A nanobody against a GIL1/IRKI C-terminal domain

The surface covered by the binder was mostly helical, and combined acidic and basic side chains with serines, a few hydrophobic residues and a short loop. It belonged to a GIL1/IRKI C-terminal domain-containing protein from commelinids, and the binder was a nanobody of 121 residues.

The target sequence, possibly one domain of the protein: MLSAGVFDSVLRDALRVAHRFARALAEVLRSAGWDLAAAAAAAYPGVSYSKPGHCRYALLSRVCLAMFDGFDSYQFGSTADTDMLEGIDLAIRRNESLRRFIEHSDADPMELMNSSPDCEFALFCDRKYKQLIHPGIESSLFENSECGILPVMGAAGPLYELFVAMASSIWTLHRLAWAYDPAVGIFQVGRGTEYSSVYMENIVPRKGFSVSKELGKPVRPKVGFTVVPGFRLGGTVIQCRVYLDCGTKEEGIIGSL

The starting nanobody: ELQLVESGGGLVQAGGSLTVSCAASGFTLSFRPSGWSRQAPGKERELVAGIRGSGRTTYADTVKGRFTISRDNAKNTLYLQMNSLKPEDTAMYYCARSDTASLRLRKFQYWGQGTQVTVSG

Computed backbone of the complex, before any changes:
């Protein structure tokens, strides 16, 4: 039986892989001469980081933006036509999505890529790989830069294997999301949104946003950026994870993505 | 905290049987591969048995037909039933779990502390 707990469990597995990929990517970029703090500032201008190491959450945020782009479509952002999805087709699509979730959960992703280089998953990996190196992401992360990420990843390199593992995990999660009735929804929140434990959780582990009480006025933290998107399963919300912008009362910005 | 805790190891005579178990906490064993590896003194760690989210299993050639891996999803526990044990099976046995669909030994991210199995005779 498909429950919110099942989706949450699969999501947590996928996010652990995404965290490992982002960490590995940060190490590669730093050894290639990147200033990750400058890149984070370019990606999310005006965000105040409480620790220098927190700039890594900006990188994870951009990785998640790329990898989850198109998650709210049955074809995961492919150009497939949705006009064929009337009536009975929805129940068939849910059953097919569940079957493919089970099938892909058992497949070793590198073995699948090697044996079927033109399959849907392989095409998904190609699209997401290109999206990660897209000039827009590069410009926001690489401001004065040398785009060197492709040669470092290499088709057989350890970083590329992590990319494929992350892609497989998110691909599999997408198949599960579309097996639900209704399909699992995805959401993010925009900069300047007031913190709300209903929809969001602080990515920084712990209990730190009740700070300015010595002035006699509580200050509600506001979102700097979404790091990991949130999900809706009927009436159940799986919180997005956000990096909070400390201490600013300036107006929020743009709405959610 | 994510943990894998093995138990059930011990001393057993050649030809005997033993079941080891592995309790997982902090994550669910279903939908991702888990398995057992072993390391004898002076030897490299080797995958003995793996089980995928679907329940499909794989075994090292040296244990095929003698060992059976299984998983109890309700108890979040992994088992290895070892029959017809030989002195060569003497090793520290480790439980492992992956966050990906890979059963390759280097792709397991979570490991237990191990349980010693000693086969005498």
């Amino acid at each position: 039986m498909l429950s919110a707990g099942v989706f949450d469990s699969v999501l947590r597995d996928a996010l652990r892989v995404a965290h490992r990929f982002a960490r590995a990517l940060a190490e590669v970029l730093r050894s290639a001469g990147w200033d990750l703090a400058a890149a984070a500032a370019a990606a999310y201008p005006g965000v105040s980081y409480s620790k220098p190491g927190h700039c890594r959450y900006a990188l994870l945020s951009r990785v998640c933006l790329a990898m989850f782009d198109g998650f709210d479509s049955y074809q995961f952002g492919s150009t497939a036509d949705t006009d064929m999805l009337e009536g009975i087709d929805l129940a068939i699509r849910r059953n097919e999505s569940l079957r493919r979730f089970i099938e892909h959960s058992d497949a070793d992703p590198m073995e699948l890529m090697n044996s079927s280089p033109d399959c849907e998953f392989a095409l998904f990996c190609d699209r997401k790989y290109k999206q990660l190196i897209h000039p827009g992401i590069e410009s926001s992360l690489f401001e004065n830069s040398e785009c060197g990420i492709l040669p470092v990843m290499g088709a057989a390199g350890p970083l590329y294997e992590l990319f494929v593992a992350m892609a497989s995990s998110i691909w599999t999660l997408h198949r599960l999301a579309w097996a639900y009735d209704p399909a699992v929804g995805i959401f993010q929140v925009g900069r300047g949104t007031e913190y709300s434990s209903v929809y969001m959780e602080n990515i920084v582990p712990r209990k730190g946003f009740s700070v300015s009480k010595e002035l006699g006025k509580p200050v509600r933290p506001k979102v700097g950026f979404t790091v990991v998107p949130g999900f809706r399963l009927g009436g159940t919300v799986i919180q997005c994870r956000v990096y909070l912008d400390c201490g600013t009362k300036e107006e929020g910005i743009i709405g959610s993505l | 905290e994510l943990q894998l805790v093995e138990s059930g190891g011990g001393l057993v005579q050649a030809g005997g049987s033993l079941t080891v178990s592995c309790a997982a906490s902090g994550f669910t064993l279903s939908f991702r591969p888990s398995g057992w590896s072993r390391q004898a003194p002076g030897k490299e760690r080797e995958l003995v048995a793996g089980i995928r989210g679907s329940g499909r299993t794989t075994y090292a050639d040296t244990v095929k037909g003698r060992f059976t891996i299984s998983r109890d999803n309700a108890k979040n526990t992994l088992y290895l039933q070892m029959n017809s044990l030989k002195p060569e099976d003497t090793a520290m046995y480790y439980c492992a779990r992956s966050d990906t669909a890979s059963l390759r030994l280097r792709k397991f991210q979570y490991w237990g502390q191990g349980t010693q199995v000693t086969v005498s005779g």

Nothing was measured in a laboratory: every structure was predicted, and every effect was judged by computation. Residues are numbered sequentially along each chain, not by an antibody scheme. Each design was made from the running best, which at first was the starting nanobody.

The first design carried Ala101→His in the binder's CDR3, and was predicted to perform worse against the target than the running best. The alanine had only grazed the target from Ser105 to Pro109. Histidine offered a larger ring capable of hydrogen bonding, but the variant could not be placed with confidence, so no contacts explained the decline. The mutation was set aside.

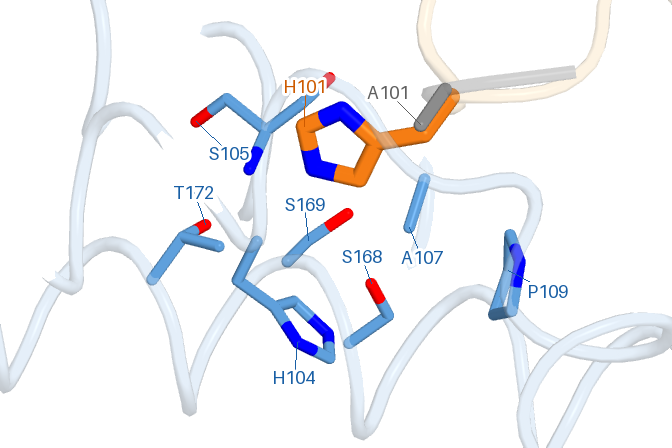
Ala101→His, with the old side chain in gray, the new one in orange and target residues, including Ser105, Ser168 and Thr172, in blue. The close-ups each come from a single predicted structure, whose polar contacts are dashed; only those that persist from model to model count as bonds in the text.

The prediction for Gln109→Tyr, also in CDR3, placed it far below the running best. The glutamine had rested against the target's Arg20, whereas the tyrosine variant had no reliable binding geometry. Aromatic rings can stack on arginine, but this one may have been too bulky or rigid to replace a slender amide.

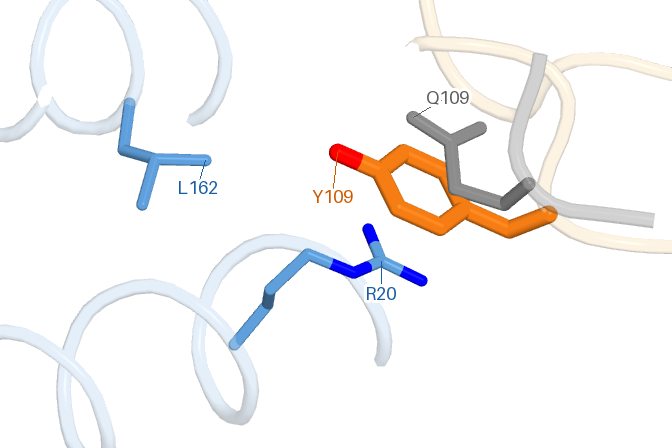
Gln109→Tyr beside the target's Arg20 and Leu162.

In terms of predicted binding, Arg52→His in CDR2 made the binder far inferior to the running best. The arginine had lain against the target's Asp106 and donated a hydrogen bond to its backbone. With histidine, the arrangement of the complex was uncertain. A shorter, mostly neutral side chain probably lacked the reach and charge that suited this acidic site.

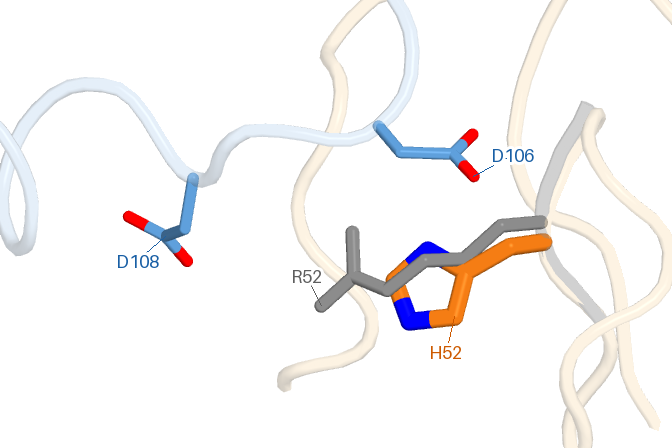
Arg52→His with the target's Asp106 and Asp108.

Relative to the running best, Phe27→Tyr in CDR1 together with Arg106→Ser in CDR3 was predicted to strongly disfavor complex formation. The phenylalanine had brushed the target's Arg16, and the binder's arginine had formed a salt bridge with the target's Glu161. Neither replacement could be located reliably. Losing the charge pair was a plausible cost, but it could not be separated from the effect of the added ring hydroxyl.

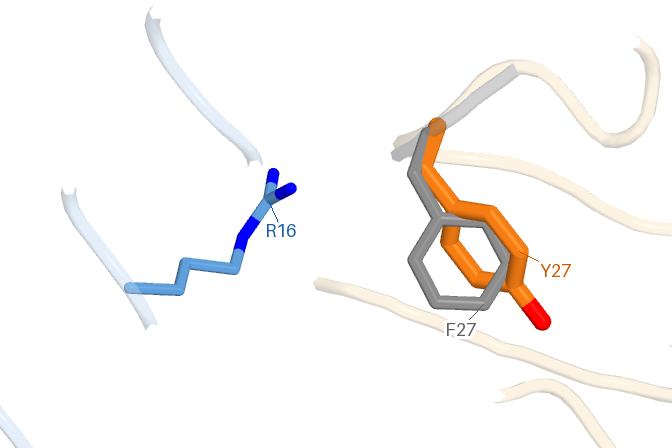
Phe27→Tyr near the target's Arg16.

The Arg32→His variant, altered in CDR1, was computed to perform far worse than the running best. The arginine had made a hydrogen bond to the target's Ser169, and no well-defined complex emerged without it. Histidine can also form hydrogen bonds, but may have been unable to span the same distance.

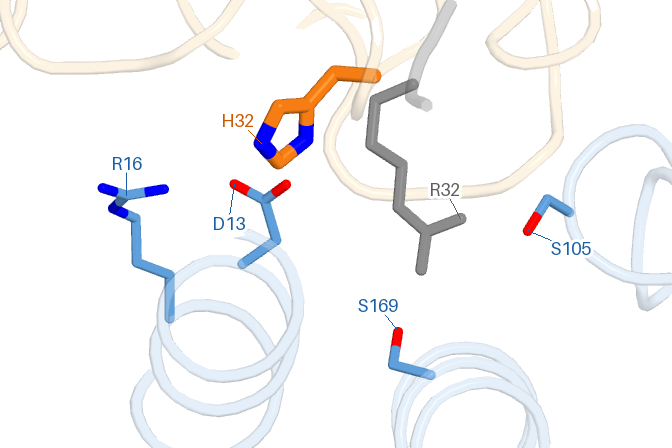
Arg32→His laid onto the earlier design's pose, with the target's Asp13, Arg16, Ser105 and Ser169.

Modelling of Asp99→Gly with Thr100→Phe, neighbors in CDR3, put the pair far below the running best. The aspartate had packed against the target's Arg16 and formed salt bridges with it and Arg20, despite lying near the target's like-charged Asp13. The threonine had only skimmed the target's Val17 and Ala165. The variant's placement was unresolved, and lost charge, a looser backbone or crowding by the ring could each have contributed.

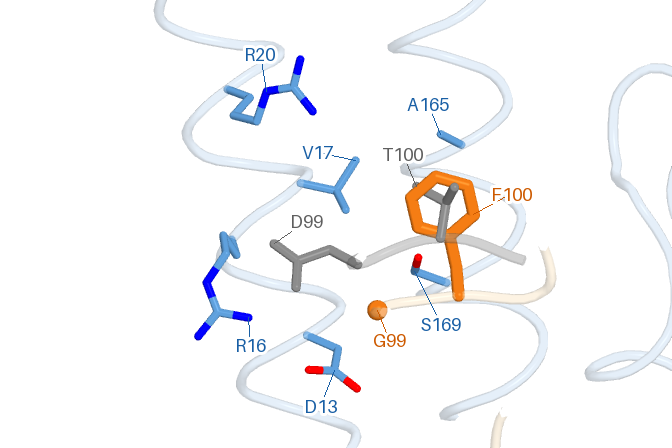
Asp99→Gly and Thr100→Phe among the target's Asp13, Arg16, Val17, Arg20 and Ala165.

Asp99→Glu alone left the binder far inferior to the running best in expected binding. Glutamate preserved the charge that had paired with the target's Arg16 and Arg20, yet gave no dependable model of the complex. Charge was therefore probably not enough: an extra methylene may have moved the carboxylate away from those arginines or toward the target's Asp13.

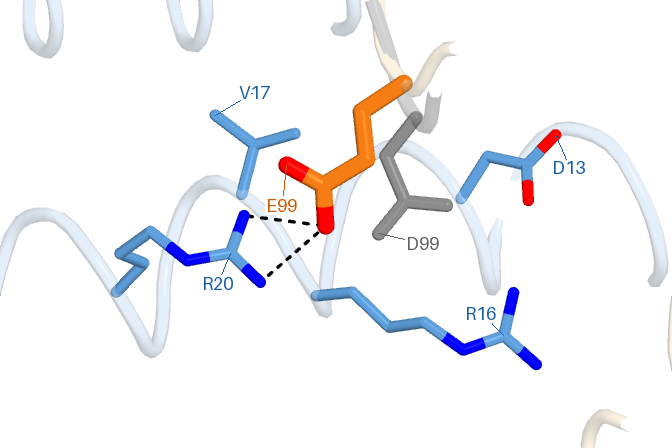
Asp99→Glu with the target's Asp13, Arg16, Val17 and Arg20.

Combining Phe27→Asp with Thr100→Phe seemed, in the prediction, to make complex formation much less favorable than for the running best. Both original residues had made only glancing contact, the first with the target's Arg16 and the second with its Val17 and Ala165, and the new contacts could not be established. Both designs containing Phe100 had now fared badly, which suggested limited room there, although neither isolated that mutation.

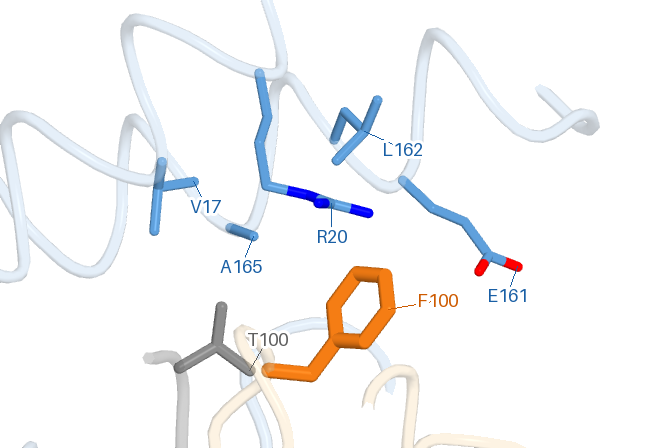
Thr100→Phe with the target's Val17, Arg20, Glu161, Leu162 and Ala165.

A design with Ser54→Ile in CDR2 and Ser102→Asp in CDR3 was predicted to perform worse than the running best. The binder's Ser54 had hydrogen-bonded to the target's Asp106 through both backbone and side chain, and its Ser102 to the target's Asp108. The new geometry was uncertain. Isoleucine removed a hydroxyl, while aspartate put an acid where a donor had faced another acid, and either could have been responsible.

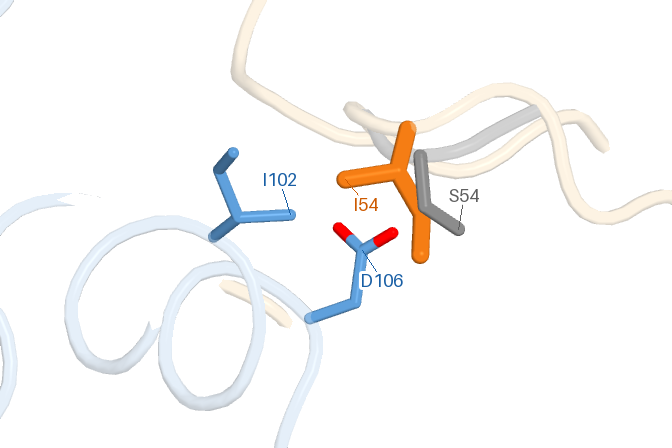
Ser54→Ile beside the target's Ile102 and Asp106.

The calculation for Asp99→Thr with Thr100→Glu placed this design far below the running best. The mutations shifted a negative charge one step along CDR3, from a position paired with the target's Arg16 and Arg20 to one bordering its nonpolar Val17 and Ala165. No trustworthy pose resulted. The relocated acid apparently could not stand in for the original, though the cost of each mutation remained unknown.

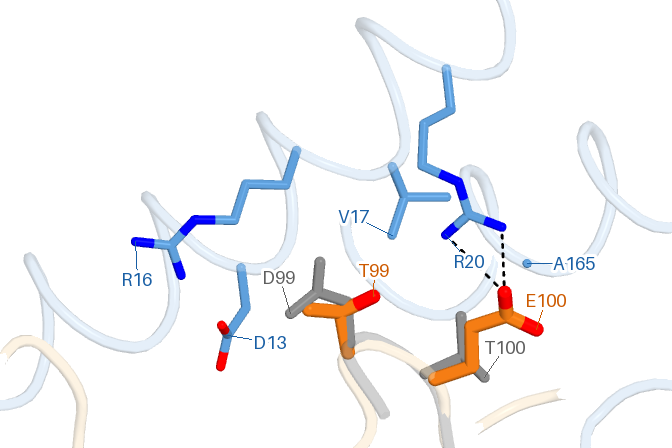
Asp99→Thr and Thr100→Glu with the target's Asp13, Arg16, Val17, Arg20 and Ala165.

For binding the target, Arg56→Gln in CDR2 was predicted to be far inferior to the running best. The arginine had formed a salt bridge with the target's Asp106, and the glutamine variant found no convincing position. Since glutamine is polar but shorter and neutral, the result suggested that this site needed a positive charge on a long side chain.

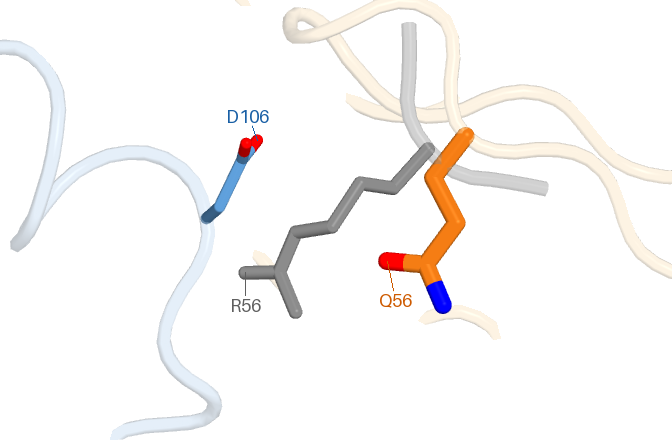
Arg56→Gln and the target's Asp106.

Compared with the running best, Arg32→Phe appeared in the model to disfavor the complex greatly. Phenylalanine could not reproduce the arginine's hydrogen bond to the target's Ser169, and its own contacts stayed undetermined. As with histidine, a compact ring seemed a poor substitute for a long, charged donor.

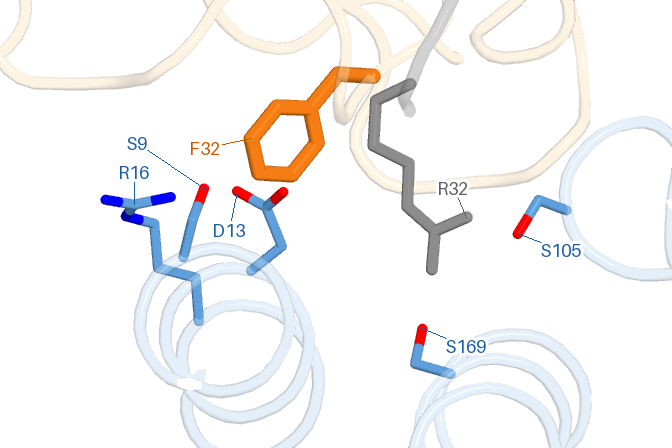
Arg32→Phe laid onto the earlier design's pose, with the target's Ser9, Asp13, Arg16, Ser105 and Ser169.

The variant combining Arg32→Ala and Asp99→Pro was expected to perform far worse than the running best. It removed the side chains that had bonded to the target's Ser169, Arg16 and Arg20, and it could not be positioned with any assurance. Proline may also have distorted CDR3. Both positions had been sensitive to single mutations, so the loss could not be assigned to just one.

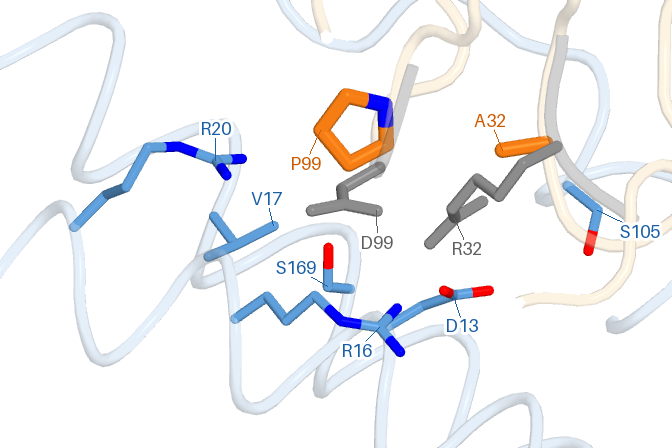
Arg32→Ala and Asp99→Pro laid onto the earlier design's pose, with the target's Asp13, Arg16, Arg20 and Ser169.

Computation placed Thr28→Lys, in CDR1, about level with the running best. Threonine had made only marginal contact with the target's Ser9, and lysine did the same. The position probably lay near enough to solvent to accommodate extra length and charge. The mutation was not kept, and the starting nanobody remained the running best.

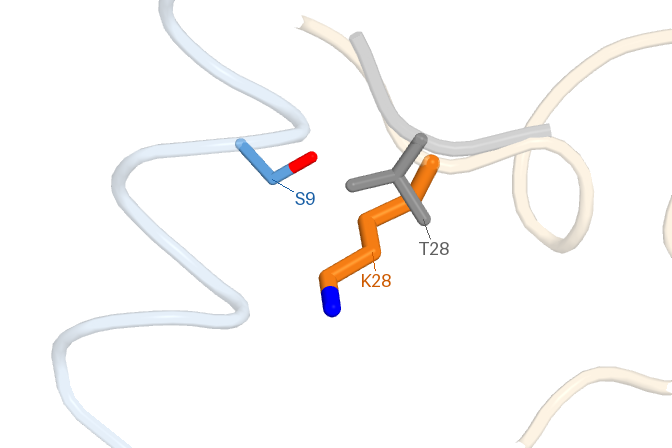
Thr28→Lys near the target's Ser9.

In terms of modelled binding, Ser30→Gln in CDR1 together with Ala101→His in CDR3 made the binder superior to the running best. Where alanine had scarcely met the target, histidine packed against its Ser105, Ser168 and Thr172, with hydrogen bonds to Thr172 and the backbone of Ser105. The binder's Arg32 came to rest on the target's Asp13 but lost its hydrogen bond to the target's Ser169.

A polar ring plausibly suited this hydroxyl-rich patch, yet the same histidine had fared worse on its own. Neither serine nor glutamine at binder position 30 held a steady contact with the target, so the contacts did not explain why the combination helped. Both mutations were carried forward in the new running best.

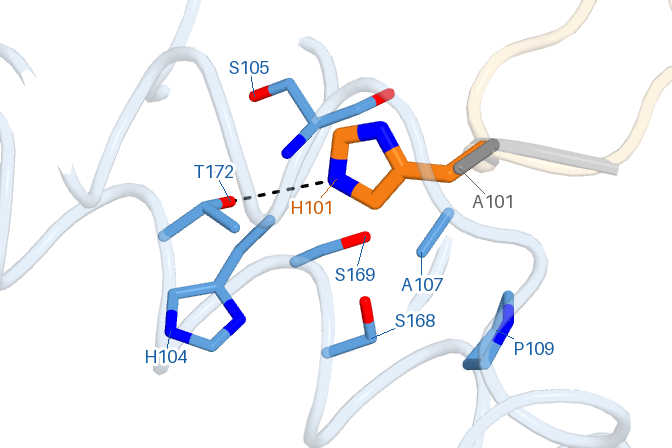
Ala101→His among the target's Ser105, Pro109, Ser168, Ser169 and Thr172.

Relative to that running best, Gly53→Phe in CDR2 was predicted to strongly favor complex formation. Glycine had lightly touched the target's Asp106. Phenylalanine packed against the target's Phe101, Ile102 and Ser105, and its backbone hydrogen-bonded to Asp106. The gain probably came from covering a hydrophobic patch that glycine, having no side chain, could not reach.

The interface also adjusted elsewhere. The binder's Phe31 exchanged contact with the target's Phe101 for Ser9, and its Arg32 recovered the hydrogen bond to the target's Ser169. Its His101 traded the bond to the target's Ser105 backbone for one to Ser168, and its Asp99 lost the salt bridge to the target's Arg20. This design became the running best.

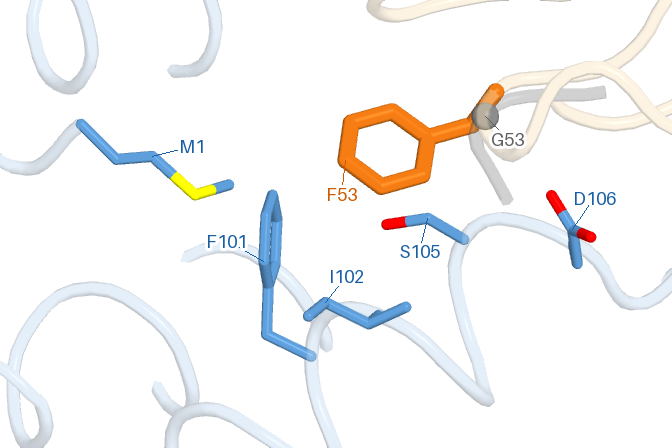
Gly53→Phe with the target's Phe101, Ile102, Ser105 and Asp106.

A design bearing Phe53→Asp in CDR2 and Lys107→Glu in CDR3 was predicted to perform far worse than the running best. Aspartate touched and hydrogen-bonded to the target's Ser105, but gave up the packing on its Phe101 and Ile102 and the backbone bond to its Asp106. The charge reversal replaced a salt bridge to the target's Glu161 with one to its Arg20.

Elsewhere, the binder's Arg104 gained a salt bridge to the target's Asp108, while its Phe31 left the target's Ser9, and its Ser54 backbone and His101 lost hydrogen bonds to the target's Asp106 and Ser168, respectively. The new polar contacts apparently did not repay these losses, although the two mutations were not separated. Neither was kept.

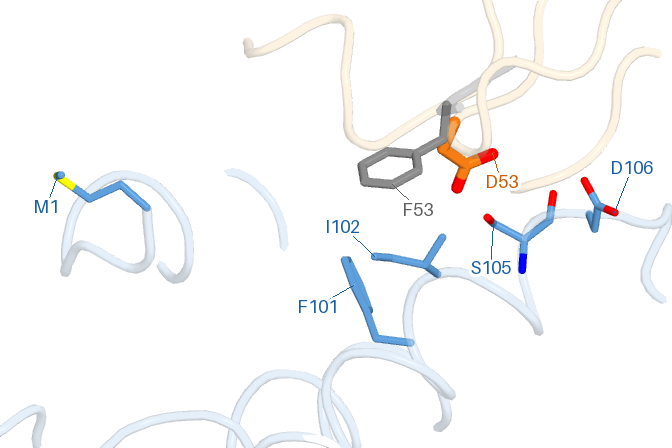
Phe53→Asp with the target's Phe101, Ile102, Ser105 and Asp106.

The best design overall carried Ser30→Gln, Gly53→Phe and Ala101→His. Its interface was modelled with confidence, and its predicted binding was far better than that of the starting nanobody.

Its sequence: ELQLVESGGGLVQAGGSLTVSCAASGFTLQFRPSGWSRQAPGKERELVAGIRFSGRTTYADTVKGRFTISRDNAKNTLYLQMNSLKPEDTAMYYCARSDTHSLRLRKFQYWGQGTQVTVSG

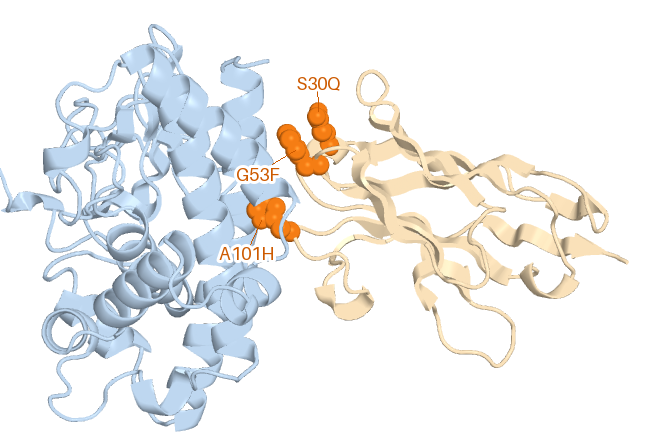
The whole final complex, with the target in pale blue, the binder in pale orange and the side chains that differ from the start as orange spheres.

The predictions favored a binder that combined hydrophobic packing with closely matched polar contacts. In CDR2, this meant phenylalanine at position 53 over the target's Phe101 and Ile102, with the binder's Arg52, Ser54 and Arg56 supplying packing, hydrogen bonds and positive charge around the target's Asp106. In CDR1, the aromatic Phe31 covered the target's Val6, Ser9 and Val10, and the long binder side chain Arg32 reached the target's Asp13 and Ser169.

In CDR3, the preferred residues were a short acid at position 99 against the target's Arg16, glutamine at 109 against its Arg20, and histidine at 101 among its Ser105, Ser168 and Thr172, the histidine helping only when accompanied by the binder's Gln30. The binder's Arg97 and Lys107 paired with the target's Asp13 and Glu161, and its small Thr100 and Ser102 met the target's Ala165 and Asp108, though none of these was tested alone. The predictions argued against rings at binder position 32, shorter neutral replacements for the CDR2 arginines, tyrosine at 109, and even the conservative lengthening of Asp99 to glutamate.